Binding the end strand of an AA1-like protein

A methionine sits one residue from the end of our target, an AA1-like domain-containing protein from Sordariales. It belongs to a strand whose edge is available for backbone pairing, close to a short, leucine-bearing helix. The starting design is a 94-residue minibinder.

Target: MPRPSLLPFLLLPSLSLASPLAQQLATQSCSDTSLSALNWTAKAFDYHSLISLSGSSTSNIQTLGDGYLSFNLSNPALGPSFDQVCTATSTSPDQFFYFDTWFTCLYTPPSTSSNLSPVTANTSAALFRFDKVSGRLEVKQDWECGDGKDPQYPTTVFKGSGGVNVTLDCSVNVWTNPDWNQSLGGLFANQTVECGVVDVSVGLDSLEAMA

Starting binder: MVSISLDIDRNDDDDIKFKLRLIDDTGELEVVFERGPGGWVIPLEAFGNDGDFDDGDDPVEVFRRWLKRKEDDDDDEDDIRFLRRMIRAFLELF

Computed backbone of the complex, before any changes:
Amino acid sequence: MPRPSLLPFLLLPSLSLASPLAQQLATQSCSDTSLSALNWTAKAFDYHSLISLSGSSTSNIQTLGDGYLSFNLSNPALGPSFDQVCTATSTSPDQFFYFDTWFTCLYTPPSTSSNLSPVTANTSAALFRFDKVSGRLEVKQDWECGDGKDPQYPTTVFKGSGGVNVTLDCSVNVWTNPDWNQSLGGLFANQTVECGVVDVSVGLDSLEAMA
Amino acid sequence: MVSISLDIDRNDDDDIKFKLRLIDDTGELEVVFERGPGGWVIPLEAFGNDGDFDDGDDPVEVFRRWLKRKEDDDDDEDDIRFLRRMIRAFLELF
């Protein structure tokens, strides 16, 4: 006795049930998330530095130093295709980052209109600055939700700023050149600072929304 | 043009203060929310001579009265939809 197949019944409920509804919910999600998450994530925050000393008895000792900072900035309202690569270098002496320069992040905007997301979003490059001594990281970003094609939900422009004090666990290594010769000169010593990579949440201190 | 400005003061885990400003061409409404055992603090800054709001008012009712006034005075449906969406999203924080 052949049993009736349940496959046709199961296939009907499993087919694309809410494609237009999913698109509408995703459009609302950008603005709603902008107002409810109120943070960025700075992923893989990485600081390191190198200071080199070189010279001879007949020349001035030269100090060359570089500080390096890197993280990936994620805005939960925009999703991962809008993540930005934020990097900076500094030659300012001693601690390198003194909260005096706004650096610009980089991102590659989506190149096609056939993205998986039904929500059209846009953002400018985010800005950040850092103070090594306090660990203060500040971020600014302007972004937009909506595609301008929905007459019921006009494009909303957001301007956010905020910050966090990043705690770094750093190791300092000092090397001295045992073959250094005052007459011939060259590299005398170097110091490296390596810090553990961390993920941090950067809370908004201010958010403005306009339509 | 209508805008919402939100200032966020994060203290210890129990004390978060929000200062919400609703701004249009006639003025601004400022509402302060404090999450704690004492309830809410609402210092109201009304634009002009509008004294319809009291310090003890429920913030939801303050938003509803302000929004209703905008609906009665303003025919721009896009501004009204914007305000409704933003106020709804903000109230979900509470």

All structures and outcomes here come from computation, not experiment.

In the starting model, the binder's first strand pairs with the target's last, while the binder's second helix lies across target residues including L35, Y153 and T156. Each round mutates the reference, meaning the best design so far, and mutations carry forward only when their variant takes over that role.

Round 1. I4K/D7Q/R85W is predicted to render the binder far less potent at binding the target. In the reference, I4 pairs its backbone with target A209, D7 grazes target D205 and S206, and R85 rests against target Y153 while hydrogen bonding to T156. The variant has no reliable pose, so we cannot tell which of these changes matters.

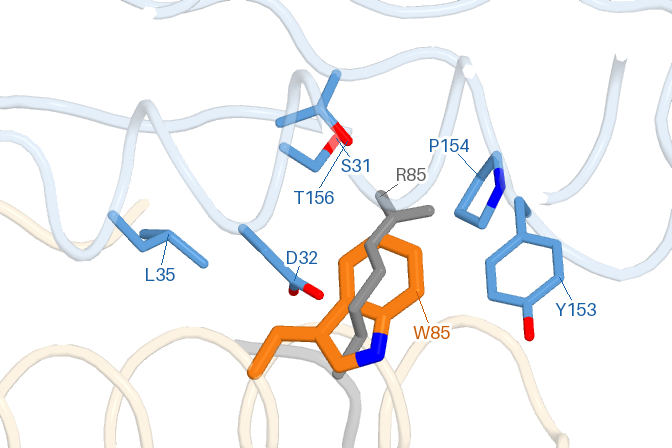
R85W near target Y153 and T156, with the old side chain in gray, the new one in orange and target residues in blue. These views use one predicted model apiece and draw its polar contacts as dashes; a bond that most other predictions lack is treated as absent in the text.

Round 2. With I4M/R10G, the complex is likely much looser than with the reference. Binder R10 normally hydrogen bonds to the backbone of target L38 and L204 and leans on G203. Glycine has no side chain to do this, a plausible reason why the model finds no convincing placement, although I4M may contribute.

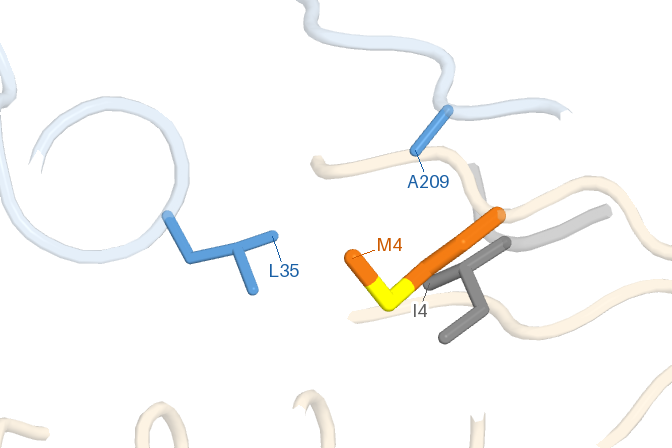
I4M beside target L35 and A209.

Round 3. I4P/D7S/I8A is a strongly affinity-reducing change in the prediction, and the binding mode becomes uncertain. Proline lacks the amide hydrogen that strands use for pairing, a likely problem opposite target A209. Alanine also removes most of the I8 side chain, which nestles against target L38, L204 and D205.

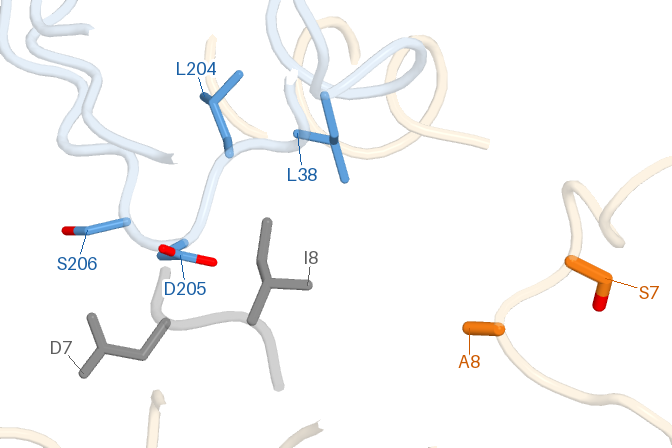
I8A and D7S, overlaid on the earlier pose, with target L38, L204, D205 and S206.

Round 4. S3F/I4L/S5R leaves the binder's predicted potency about where it was. F3 touches target E208, whereas S3 touched M210. L4 keeps the backbone bond to target A209 and also nestles against it, and R5 forms a salt bridge with target E208. These attractive contacts bring no net gain, so the starting design remains the reference.

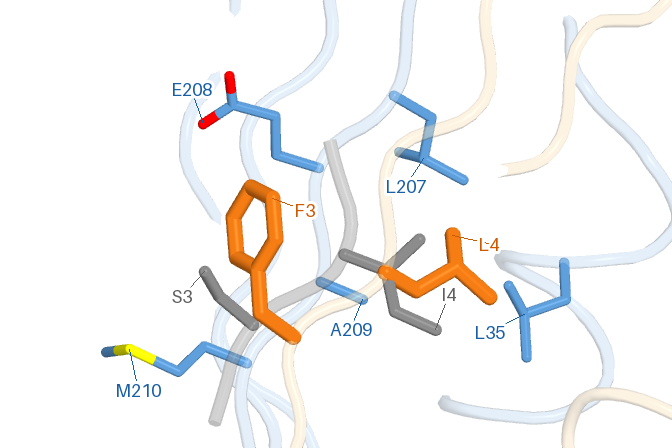
I4L and S3F along target L207, E208, A209 and M210.

Round 5. The complex bearing S3A/L6F is likely looser than the reference complex, and its geometry is unresolved. Originally, S3 touches target M210, while L6 sits against target L38 and pairs its backbone with L207. A rigid aromatic ring may fit poorly where leucine did, but S3A could share the blame.

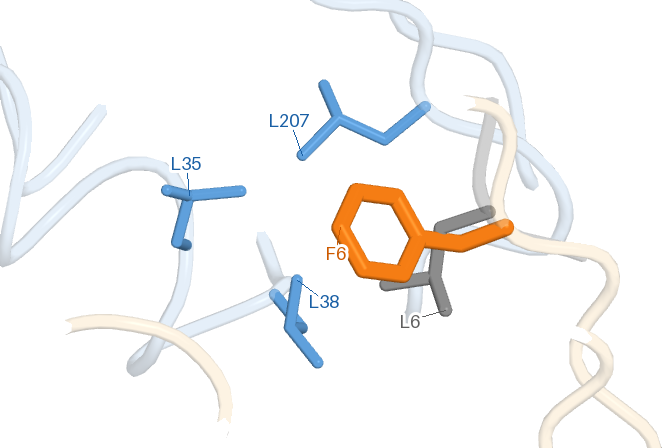
L6F, overlaid on the earlier pose, with target L35, L38 and L207.

Round 6. M1L/R10M/L93S is computed to reduce affinity sharply, leaving no trustworthy pose. In the reference, M1 touches target M210 and L93 touches target S36. Methionine at binder position 10 keeps much of arginine's length but cannot donate its hydrogen bonds, which suggests that reach alone is not enough.

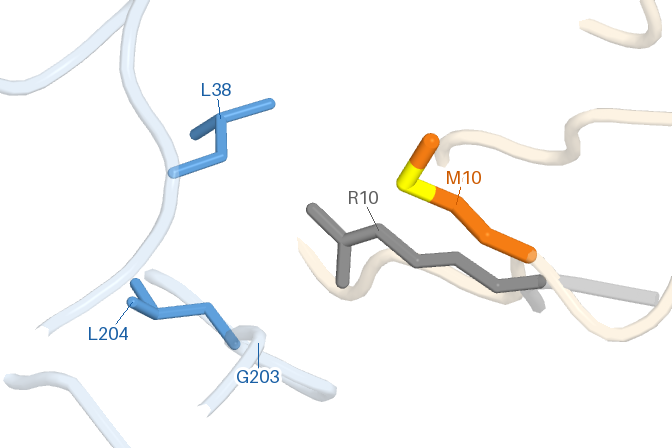
R10M, overlaid on the earlier pose, with target L38, G203 and L204.

Round 7. M1Y/I4N/R10Q renders the binder far less potent in the model, which cannot dock it with confidence. Glutamine can donate hydrogen bonds, but it is shorter than arginine and uncharged, so it may miss the backbone of target L38 and L204. The changes opposite target M210 and A209 cloud that reading.

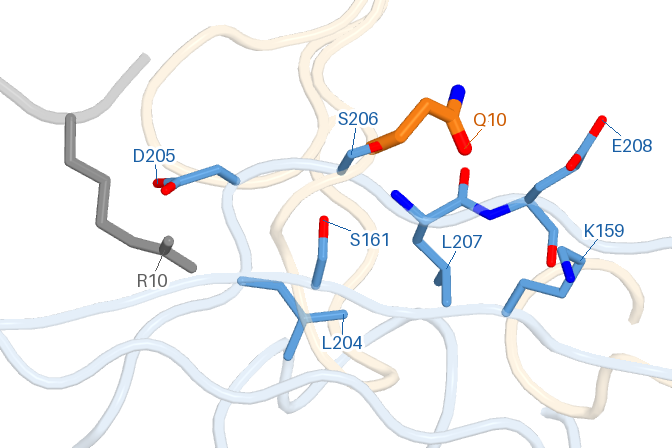
R10Q, overlaid on the earlier pose, with target residues including L204, D205 and S206.

Round 8. R81M/R85Y likely gives a looser complex than the reference. Both arginines belong to the binder's second helix: R81 hydrogen bonds to the backbone of target P151 and lies along Q152, and R85 engages target Y153 and T156. Without a dependable pose, lost polar contacts cannot be separated from poorly fitting replacements.

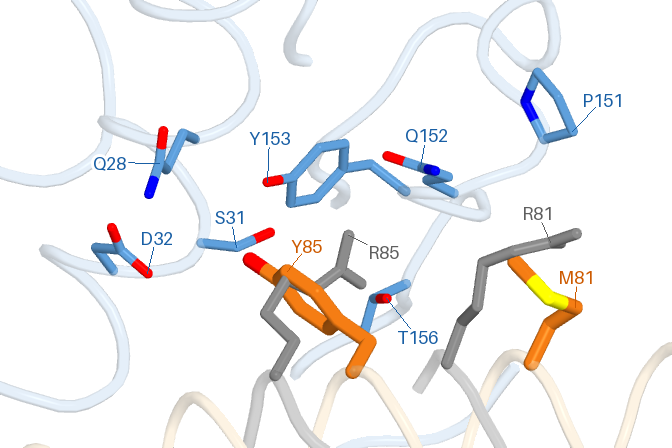
R85Y and R81M near target P151, Q152, Y153 and T156.

Round 9. S5E/L6F is predicted to be affinity-reducing, with no clear binding mode. S5 only brushes target L207 and E208, and a glutamate here could be repelled by E208. L6F has now accompanied two losses with different partners, strengthening the suspicion that the space by target L38 suits leucine better.

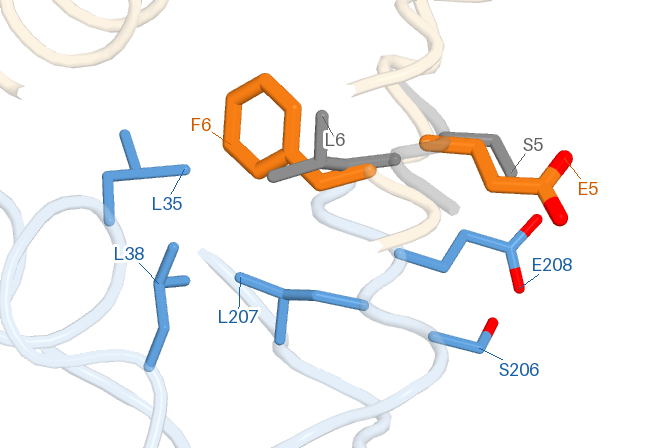
L6F and S5E, overlaid on the earlier pose, with target L38, L207 and E208.

Round 10. D7R/F82P is expected to render the binder far less potent. D7 makes only glancing contact, but F82 fits against target T156, A209, M210 and A211. Proline removes that ring and tends to disrupt helices, making it the likelier reason that no credible pose emerges.

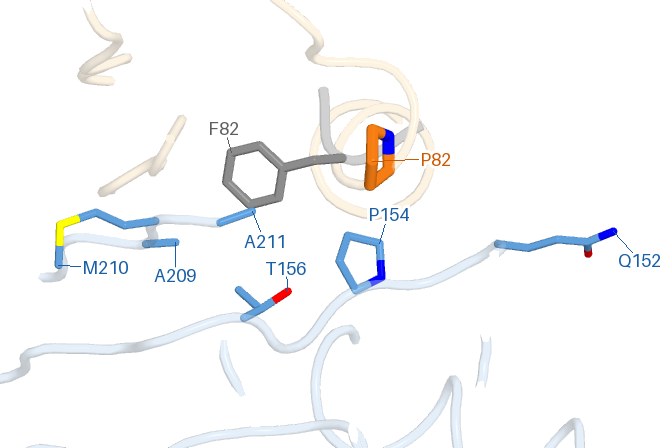
F82P, overlaid on the earlier pose, with target T156, A209, M210 and A211.

Round 11. The complex bearing S3F/D15N/R85I is likely tighter, and this variant becomes the reference. F3 meets target E208 in place of M210, and N15 has no lasting target contact. I85 gives up target Y153 and T156 and just reaches D32 and L35. Binder R81 gains a hydrogen bond to the backbone of target Q152, while binder L93 loses its contact with target S36. Arginine is evidently dispensable at position 85, but the contacts do not clearly explain the gain.

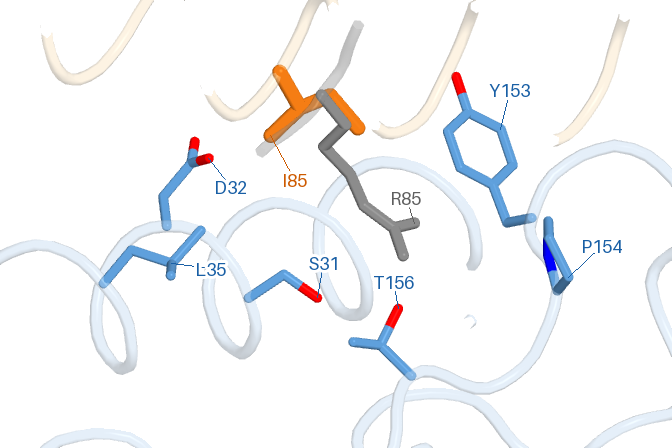
R85I among target D32, L35, Y153 and T156.

Round 12. M1D/L6F/I8T causes a large drop in predicted affinity, and the pose is lost. L6 and I8 both normally contact target L38, so enlarging one while making the other smaller and polar probably spoils that hydrophobic patch. Aspartate also puts a charge beside target M210.

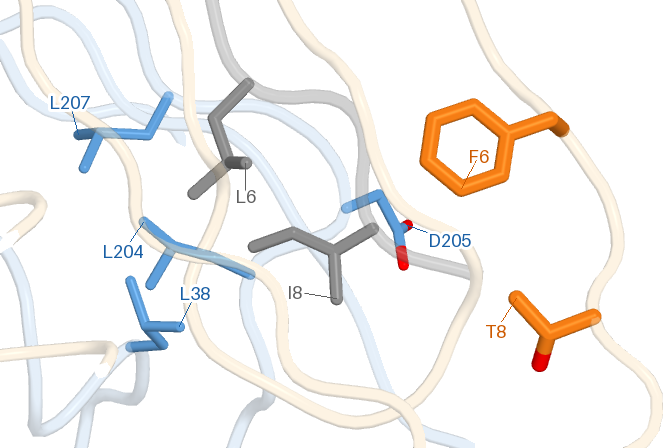
L6F and I8T, overlaid on the earlier pose, with target L38, L204, D205 and L207.

Round 13. I4Y/F82Y is predicted to make the binder far less potent, with no settled placement. I4 and F82 both meet target A209, and F82 also touches T156 and A211. A new ring and an added hydroxyl may crowd this shared space, though neither is tested alone.

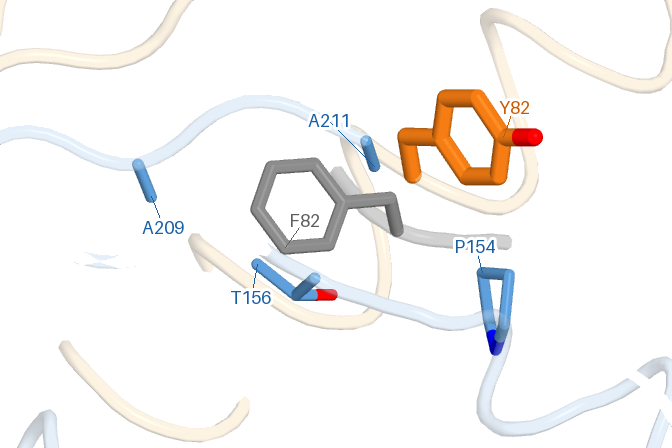
F82Y with target P154, T156, A209 and A211.

Round 14. With I4L/R10F, the complex is likely much looser, and the model offers no firm pose. Leucine at position 4 preserved pairing with target A209 in round 4, so suspicion falls on R10F. Phenylalanine cannot replace arginine's hydrogen bonds to target L38 and L204.

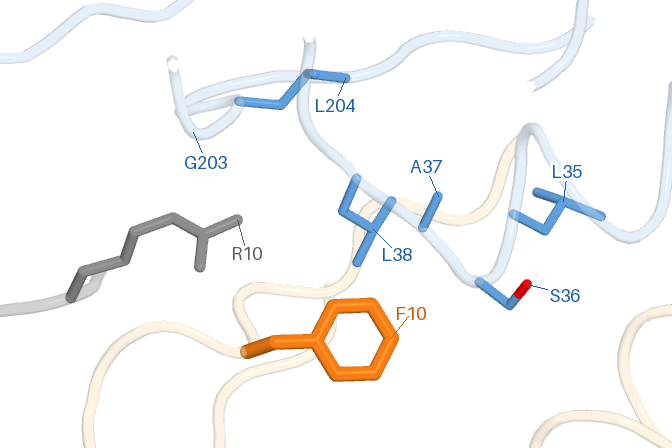
R10F, overlaid on the earlier pose, with target L38, G203 and L204.

Round 15. I4L/R81A is a strongly affinity-enhancing change in the prediction and gives us a new reference. L4 keeps the backbone bond to target A209. A81 loses arginine's hydrogen bond to target Q152 but sits against Q152 and P154. Binder F82 now reaches target L35, and I85 settles against target S31 and D32, while binder F18 and M86 lose touch with target L38 and L35, respectively. A small side chain may let the helix seat better, but the credit belongs to the pair.

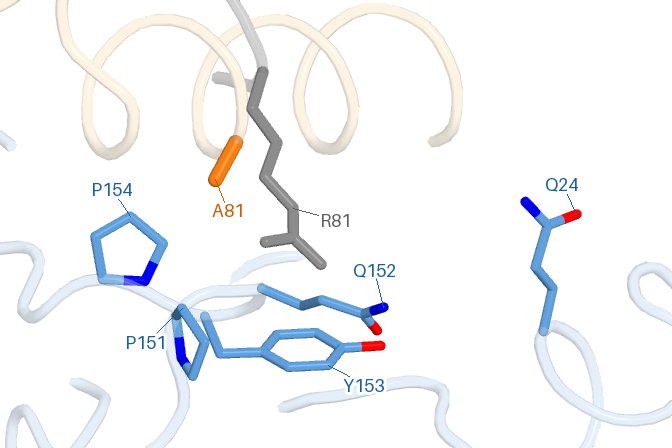
R81A beside target P151, Q152, Y153 and P154.

Round 16. L4P/L93H renders the binder far less potent in the model, and its position becomes uncertain. L93 only skims target L35, S36 and L38. As in round 3, proline probably disturbs the strand pairing with target A209, though the more polar histidine may add to the cost.

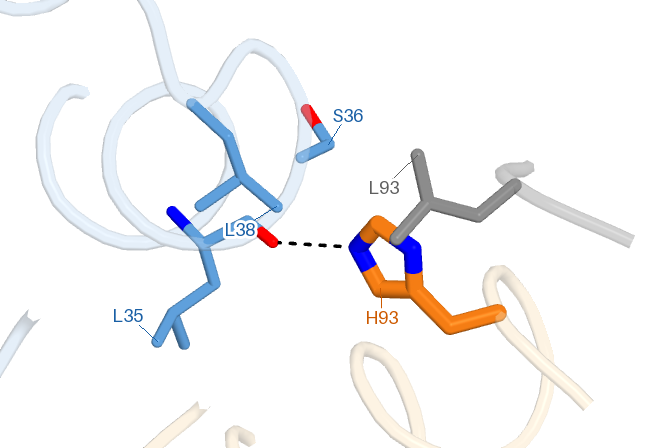
L93H near target L35, S36 and L38.

Round 17. The complex bearing G36K/P43L/L91V is likely no different in strength from the reference, which stays in place. None of these binder positions keeps contact with the target before or after. Binder F18 regains its contact with target L38, to no evident benefit.

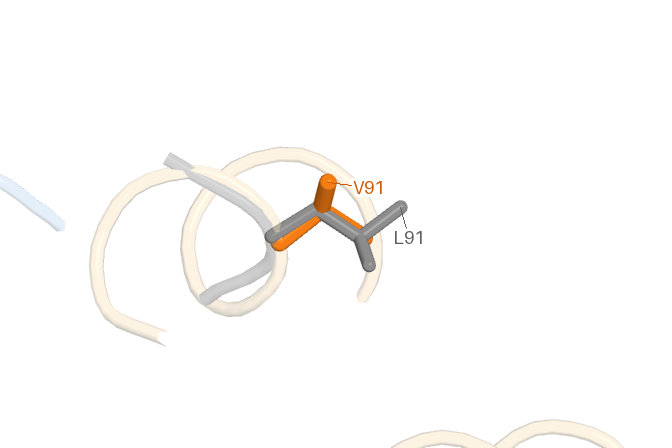
L91V, with no target residue close enough to draw.

Round 18. D24T/D78S is predicted to enhance affinity, and it becomes the reference. Binder position 24 has no sustained target contact, and S78 merely grazes target P154, which D78 rested against. Elsewhere, binder D7 gains a hydrogen bond to target S206, A89 moves from target L35 to D32, and F90 picks up L35. The benefit may be indirect, perhaps from removing negative charge from an acidic binder.

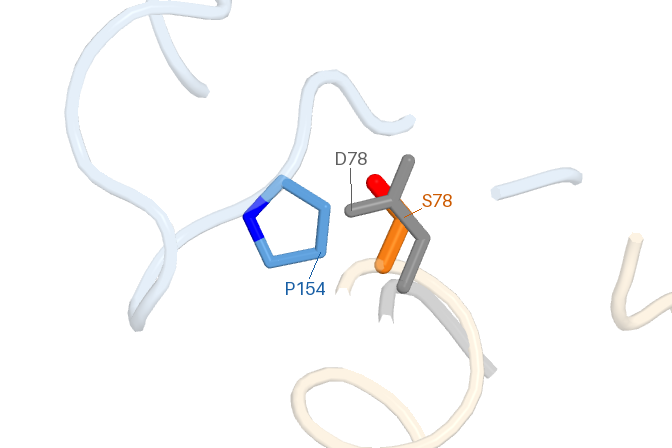
D78S next to target P154.

The best design overall is the round 18 variant, which carries S3F/I4L/D15N/D24T/R81A/R85I together with D78S. It has a confidently modelled interface and is predicted to bind far better than the start.

Final binder: MVFLSLDIDRNDDDNIKFKLRLITDTGELEVVFERGPGGWVIPLEAFGNDGDFDDGDDPVEVFRRWLKRKEDDDDDESDIAFLRIMIRAFLELF

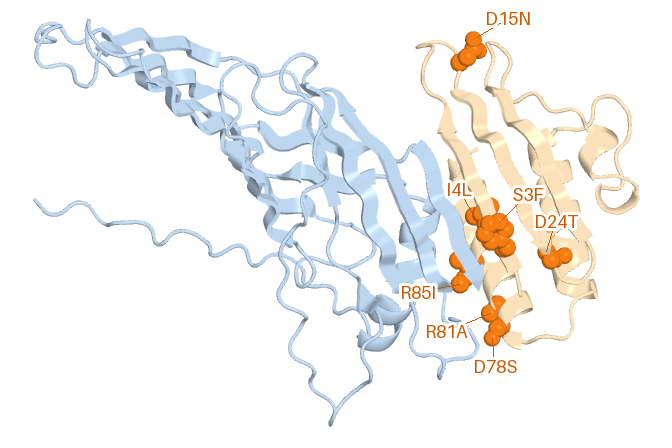
The final complex, with the target in pale blue, the binder in pale orange and side chains that differ from the start as orange spheres.

So what does this target want? The predictions favor an unbroken strand in which binder V2, L4, L6 and I8 pair their backbones with target A211, A209, L207 and D205. Aliphatic side chains suit positions 4, 6 and 8, with the last two covering target L38, while M1 and F3 lie against target M210. Arginine is favored at position 10, where it hydrogen bonds to the backbone of target L204; every variant replacing it fares far worse.

On the binder's helix, the predictions favor a small residue at 81 against target Q152 and P154, phenylalanine at 82 among target L35, T156 and A211, and isoleucine at 85 against target S31 and D32. Binder F90 and L93 extend the hydrophobic contact to target L35 and L38, and R88 forms a salt bridge with target D32.

With the caveat that every mutation was tried in company, the models argue against proline at binder position 4 or 82, tyrosine at 82, phenylalanine at 6, a smaller residue at 8, and large aromatics at 85.